Designing a minibinder against CD209 antigen-like protein C

The target was CD209 antigen-like protein C from the horn shark, Heterodontus francisci. Its site combined a helical stretch near the N-terminus with strands, loops and another helix farther along the chain, offering hydrophobic patches and exposed backbone groups.

Target sequence: MTDVKSVTGMSEETSSSLTELGTKISQLPQNLPHFQCPAQWIWFRQNCYYFSPNKKNWTDAQKSCALMDANLVVINSAVEQAFIGTLIAKRSWIGLSDSISEGDWRWVDGTDYTSSVKLWNQGEPNNSNNEDCAEELGSGKWNDMPCGNQLHWICEKSAQ

Starting binder sequence: NEIFKKLYKQNLKNFENIFERDKKEDKDDKDEKDIKKDKKIFYKRLKRLIYFNGKEVEELMKQ

The binder had 63 residues and met the target with two helices. Each variant was made from the running best, initially the starting design, and compared with it. All structures and effects on binding described here were computed, not measured in a laboratory. Residues belong to the binder unless marked as the target's.

1. Making R21F/R45K sent predicted binding sharply down. In helix 1, R21 had hydrogen-bonded to the target's S52 backbone and H152 and rested against target P53, whereas phenylalanine found no lasting contact. In helix 2, K45 kept the bond to the target's I88 backbone but left target A89. Losing the polar contacts of R21 was a plausible cause, though neither replacement was tested alone.

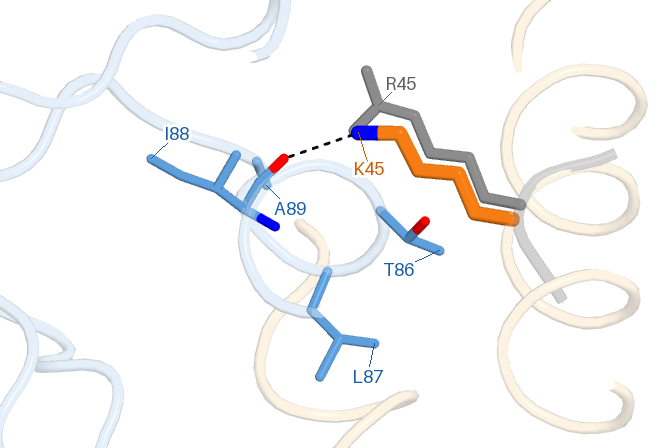
R45K near target I88 and A89, with the old side chain gray, the new one orange and target residues blue. Here and below, any dashes link polar atoms that lie close in one sampled model; the text counts only contacts that most of the models share.

2. The I18F/N53G variant was predicted to be much less able to bind. I18 in helix 1 had lain against target F51, and N53 in helix 2 against target L21. The variant could not be placed reliably on the target, so its contacts were unknown. Phenylalanine may have crowded its neighbors, or glycine may have loosened the helix.

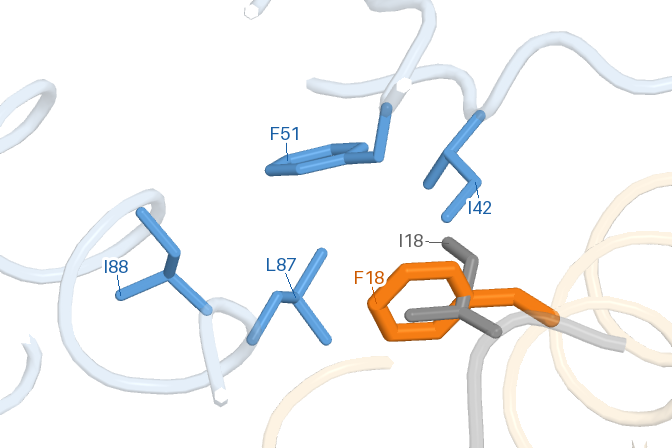
I18F among target I42, F51, L87 and I88.

3. With Q10E/D26E, the modelled association seemed to deteriorate. Q10 in helix 1 had hydrogen-bonded to the backbone of target P38 and W41, while E10 held no stable contact, perhaps because glutamate lacks the amide's hydrogen-bond donor. In the loop between the helices, D26 had formed a salt bridge with target K90, which E26 only grazed.

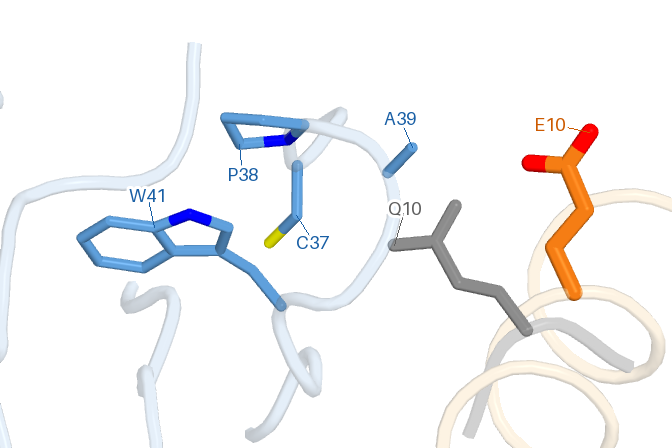
Q10E beside target P38, A39 and W41.

4. Introducing Y8L/D26L/K44R lowered predicted binding greatly. In helix 1, L8 kept the tyrosine's contact with target I25 and added target L21 and W43. L26 lay against target K90 without a salt bridge, and R44 in helix 2 lost the lysine's faint contact with target M10. Elsewhere, Q10 and N14 lost contacts with target A39. The added hydrophobic packing evidently did not make up for the other changes.

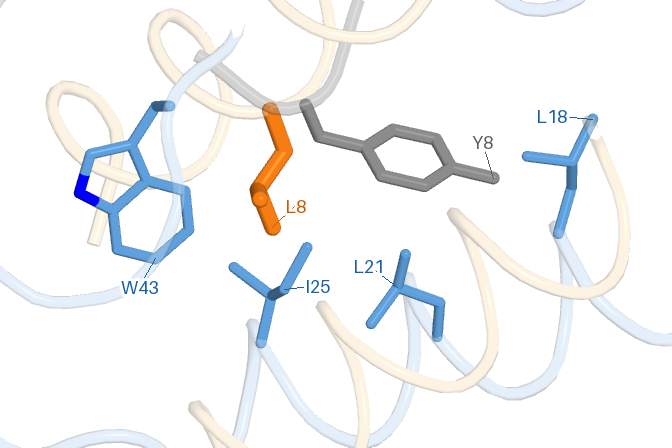
Y8L among target L18, L21, I25 and W43.

5. The E25H/K40R variant was expected to bind far less well. E25 in helix 1 had hydrogen-bonded to target H152, but histidine settled against target P53 instead. K40 in helix 2 had lain along target V7 and M10, and arginine retained neither despite having the same charge. Either loss could have mattered.

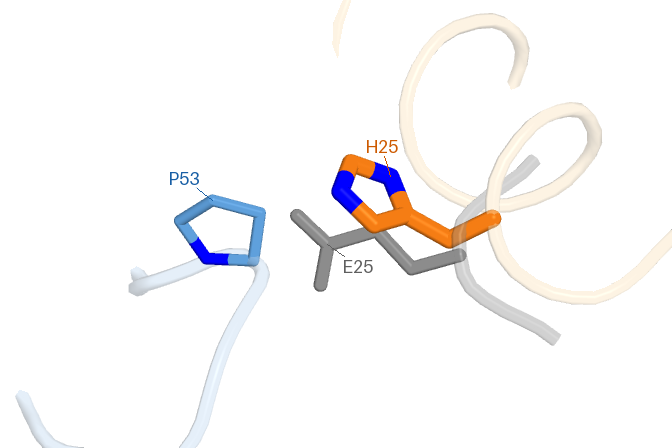
E25H near target P53, with the old binder laid onto the new pose.

6. With K5N/N14D, the computed association deteriorated badly, and no dependable arrangement of the complex emerged. In helix 1, K5 had touched target I25, while N14 had hydrogen-bonded to the backbone of target A39 and W41. Aspartate resembles asparagine in shape but cannot donate to a backbone carbonyl, which may explain part of the decline.

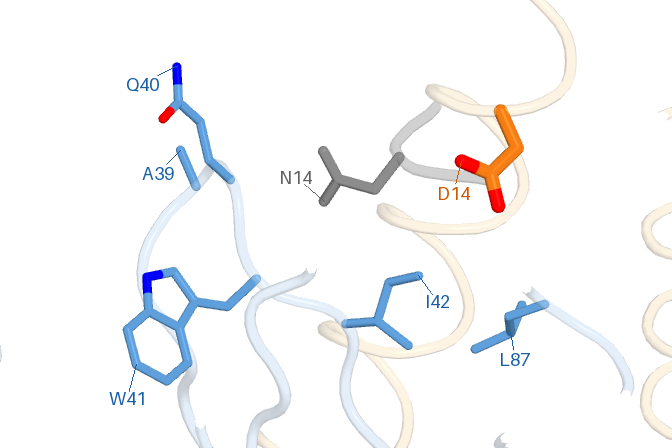
N14D near target A39, Q40, W41 and I42, with the variant laid onto the earlier design's pose.

7. When L46Y/E56I was made, predicted binding stayed about level. In helix 2, Y46 kept the leucine's contact with target T14 and also reached target L18. Position 56 stayed against target W43 while trading target R45 for target F44. These partly hydrophobic surroundings appeared to accept both replacements, although opposing effects could have cancelled. The starting design remained the running best.

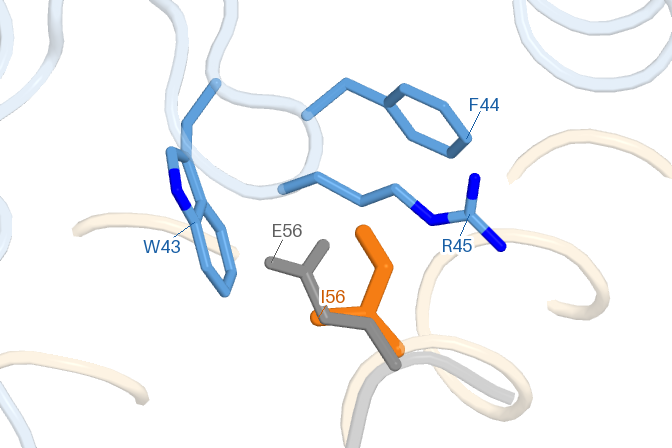
E56I beside target W43, F44 and R45.

8. The F15V/V57D variant was predicted to be far less able to bind. F15 in helix 1 had covered target L87, and V57 in helix 2 had nestled among target K24, I25 and L28. The new complex was too uncertain to interpret, but a shrunken hydrophobic side chain and a charge beside nonpolar residues were both plausible costs.

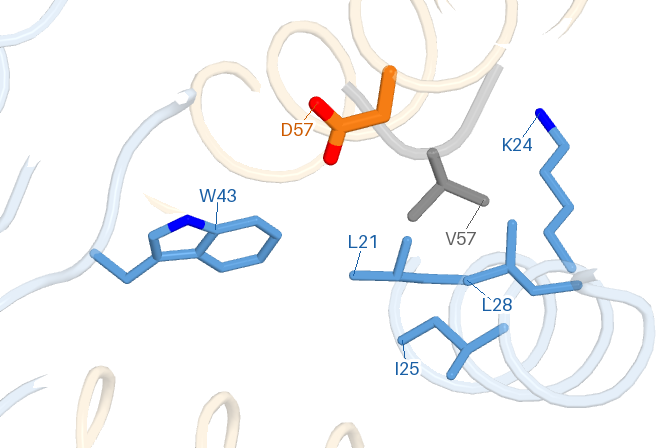
V57D near target K24, I25 and L28, with the variant laid onto the earlier design's pose.

9. With D22T/R48T, the modelled association weakened greatly. In helix 1, T22 still touched target A89 and K90 but lacked the aspartate's hydrogen bond to the target backbone. In helix 2, T48 still touched target T86 but lacked the arginine's bond to it, and neighboring L49 left target F83. Threonine's modest tendency to form helices may have compounded these losses.

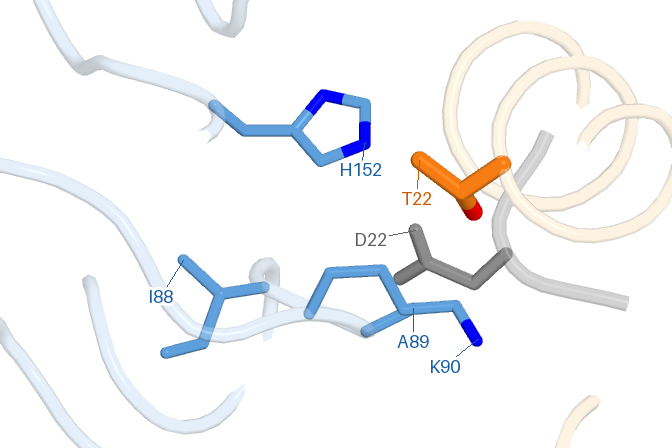
D22T near target A89, K90 and H152.

10. Making F52M/V57M drove predicted binding steeply down and left the binder without a reliable placement. F52 in helix 2 had sat among target F44, A82 and F83, and V57 against the target's N-terminal helix. Methionine is also hydrophobic, so shape or rigidity probably mattered for at least one of these positions.

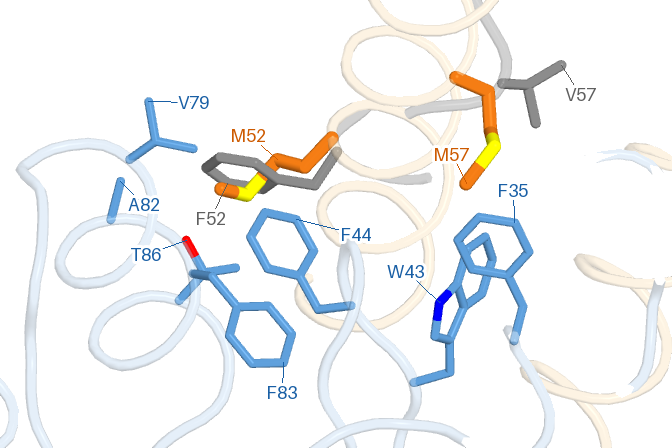
F52M/V57M with target W43, F44, A82 and F83.

11. The K39L/Y51K variant was predicted to be better able to bind. In helix 2, L39 contacted target V7 as lysine had, while position 51 had no persistent contact before or after. Leucine may have been a better partner for the nonpolar valine, and lysine better suited to a position away from the interface, but their contributions could not be separated. Both were carried forward in the new running best.

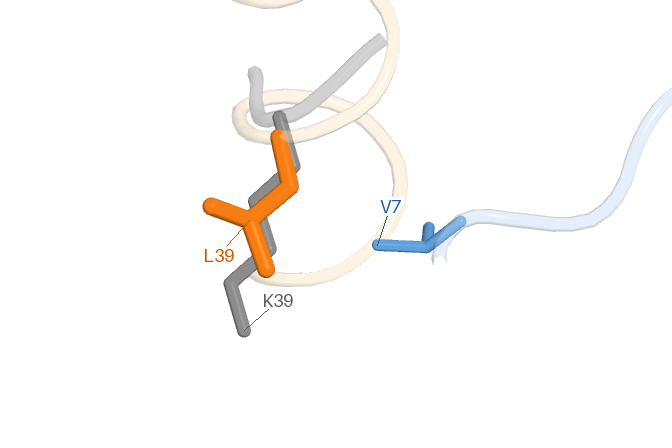
K39L beside target V7.

12. With I3Y/D26E/N53F, the computed association seemed to improve. In helix 1, Y3 kept the isoleucine's contact with target H34 and added a hydrogen bond to the target's F35 backbone. F53 offered target L21 a larger, more hydrophobic surface than asparagine had. Either could have helped. E26 gave up the salt bridge to target K90, suggesting that it was dispensable and that Q10E had been the likelier problem in variant 3. All three replacements joined the running best.

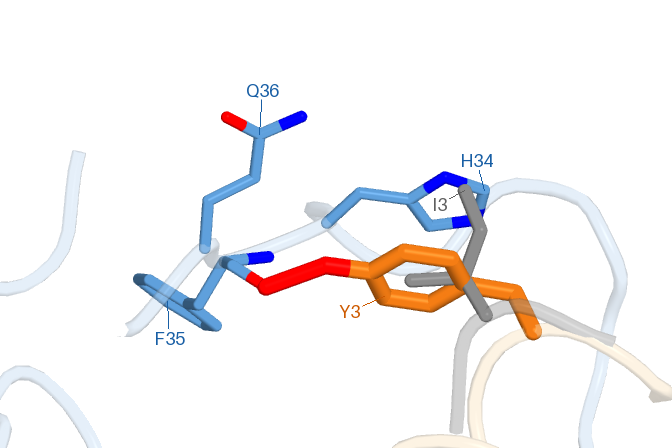
I3Y beside target H34, F35 and Q36.

13. Introducing Y8V/E56F cut predicted binding severely. Y8 had touched target I25 and W43, but valine reached only the former. F56 lay against target W43 and R45, giving up the glutamate's salt bridge to that arginine, and F52 lost target F44. Since variant 7 had tolerated a nonpolar residue at 56, suspicion fell on the loss of Y8 or on the new ring's bulk.

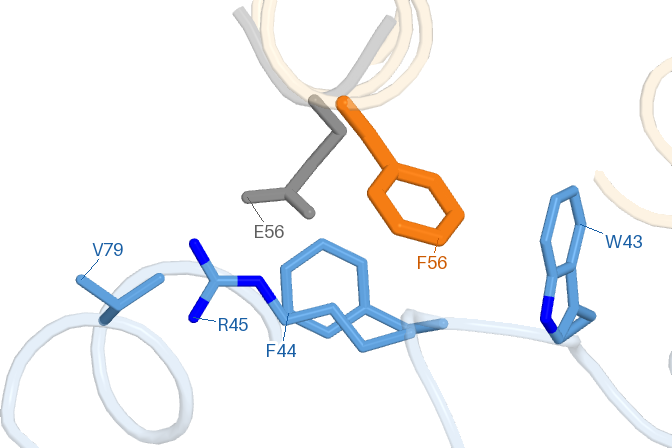
E56F near target W43, F44, R45 and V79.

14. The L12S/E58K/M61L variant was expected to bind much more weakly. S12 in helix 1 lost the leucine's marginal contact with target L18. In helix 2, L61 kept the methionine's partners, target Q27 and L28, and added target K24. E58K removed the salt bridge to that same lysine, making the charge reversal a reasonable but unproven explanation.

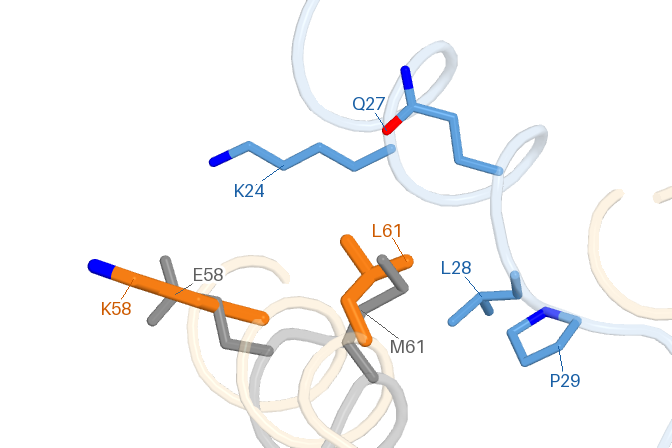
M61L/E58K near target K24, Q27 and L28.

15. With I18K/K36I, the modelled association seemed to deteriorate. K18 stayed against target F51 and gained a hydrogen bond to the target's L87 backbone. In helix 2, I36 met target D3, whereas lysine had only brushed target V7. These local gains did not explain the decline, although Q10 did lose contacts with target P38 and A39.

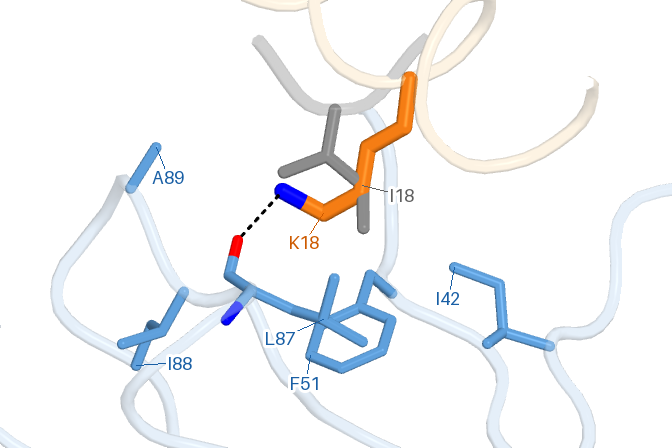
I18K among target I42, F51, L87 and I88.

16. When N11Q/R45K was made, predicted binding went down. In helix 1, Q11 reproduced the asparagine's packing against target I42 and W43 and its bond to the latter's backbone. At position 45, the backbone partner shifted from target L87 to target I88. Such similar contacts offered little explanation, though losses at N1 and F4 suggested that the binder's N-terminal end had moved.

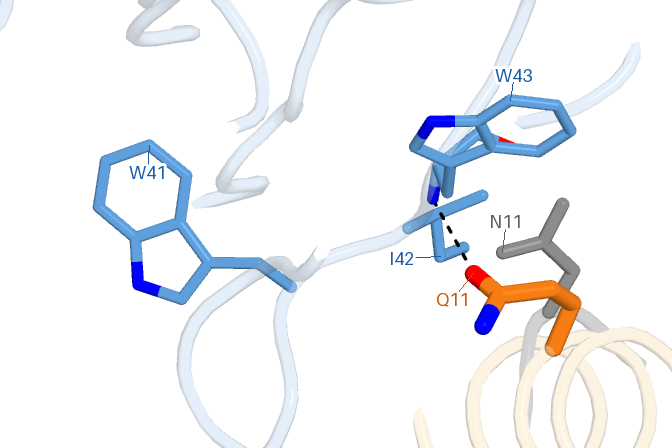
N11Q beside target W41, I42 and W43.

17. The F4Y/N11Q/N14L variant was predicted to be less able to bind. In helix 1, Y4 retained target L28, L32 and W43 and added a bond to the target's P33 backbone, while Q11 again kept its partners. L14 stayed against target Q40 and I42 but lost the hydrogen bonds to target A39 and W41. As in variant 6, removing the N14 amide was a likely contributor.

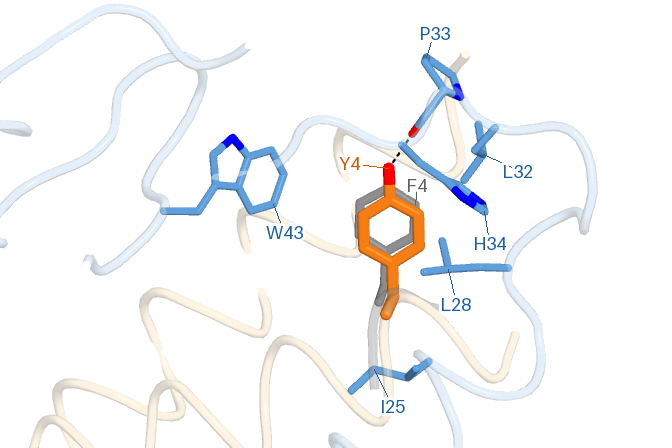
F4Y among target L28, L32, P33 and W43.

18. With E25K/R45L, the computed association deteriorated sharply. K25 bonded to the target's P53 backbone, leaving the glutamate's partner, target H152. L45 lost the arginine's bond to the target's L87 backbone and found no steady substitute. Every variant altering either position had fared worse, which suggested that the original polar side chains suited these sites, though neither was changed alone.

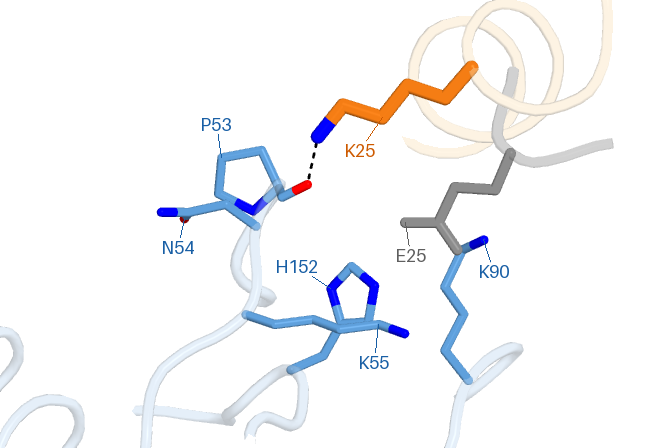
E25K near target P53, K55, K90 and H152.

19. Making Y3T/L49I/I50N reduced predicted binding greatly. T3 only skimmed target F35, losing the tyrosine's hydrogen bond and its contact with target H34. In helix 2, I49 kept the leucine's contacts with target T86 and L87. I50 had fitted against target S17, L18 and L21, whereas polar N50 scarcely reached that helix. Positions 3 and 50 were therefore the likelier sources of the decline.

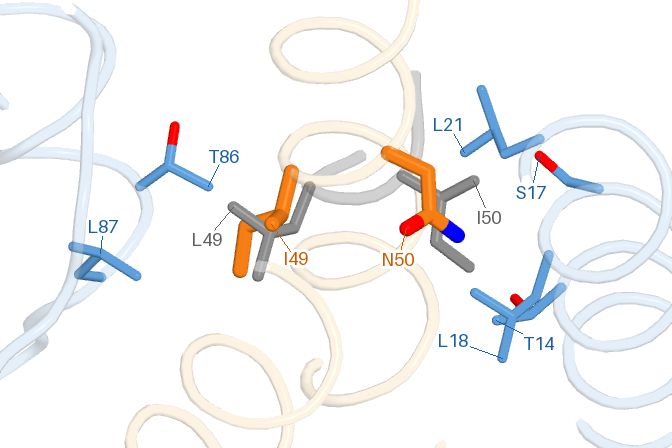
I50N/L49I with target S17, L18, L21, T86 and L87.

The best design overall was variant 12, which carried I3Y/D26E/K39L/Y51K/N53F. It was predicted to bind better than the starting design, and its interface was modelled with confidence.

Final binder sequence: NEYFKKLYKQNLKNFENIFERDKKEEKDDKDEKDIKKDLKIFYKRLKRLIKFFGKEVEELMKQ

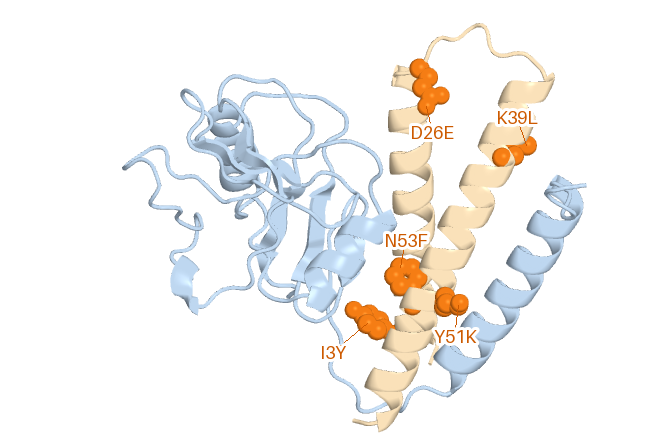
The whole final complex, with the target pale blue, the binder pale orange and side chains that differ from the start as orange spheres.

Because replacements always came in groups, what this target wanted at each position remained an inference. Along helix 1, the predictions favored side chains that could hydrogen-bond to exposed target backbone: the amides Q10, N11 and N14 along target P38 to W43, Y3 at target F35, and R21 at target S52. They also favored keeping E25 beside target H152, aromatic F4 and Y8 against target W43, and hydrophobic F15 and I18 against target L87 and F51, respectively.

Along helix 2, the predictions favored nonpolar L39, I50, F53 and V57 against the target's N-terminal helix, and aromatic F52 among target F44, A82 and F83. Polar support came from R45 at the backbone around target L87 and from E58 at target K24. Positions 26, 46 and 51 appeared more forgiving. The predictions went against variants that replaced the amides, reversed the charge at 25 or 58, shrank the aromatic side chains, or put polar residues at 18, 50 or 57.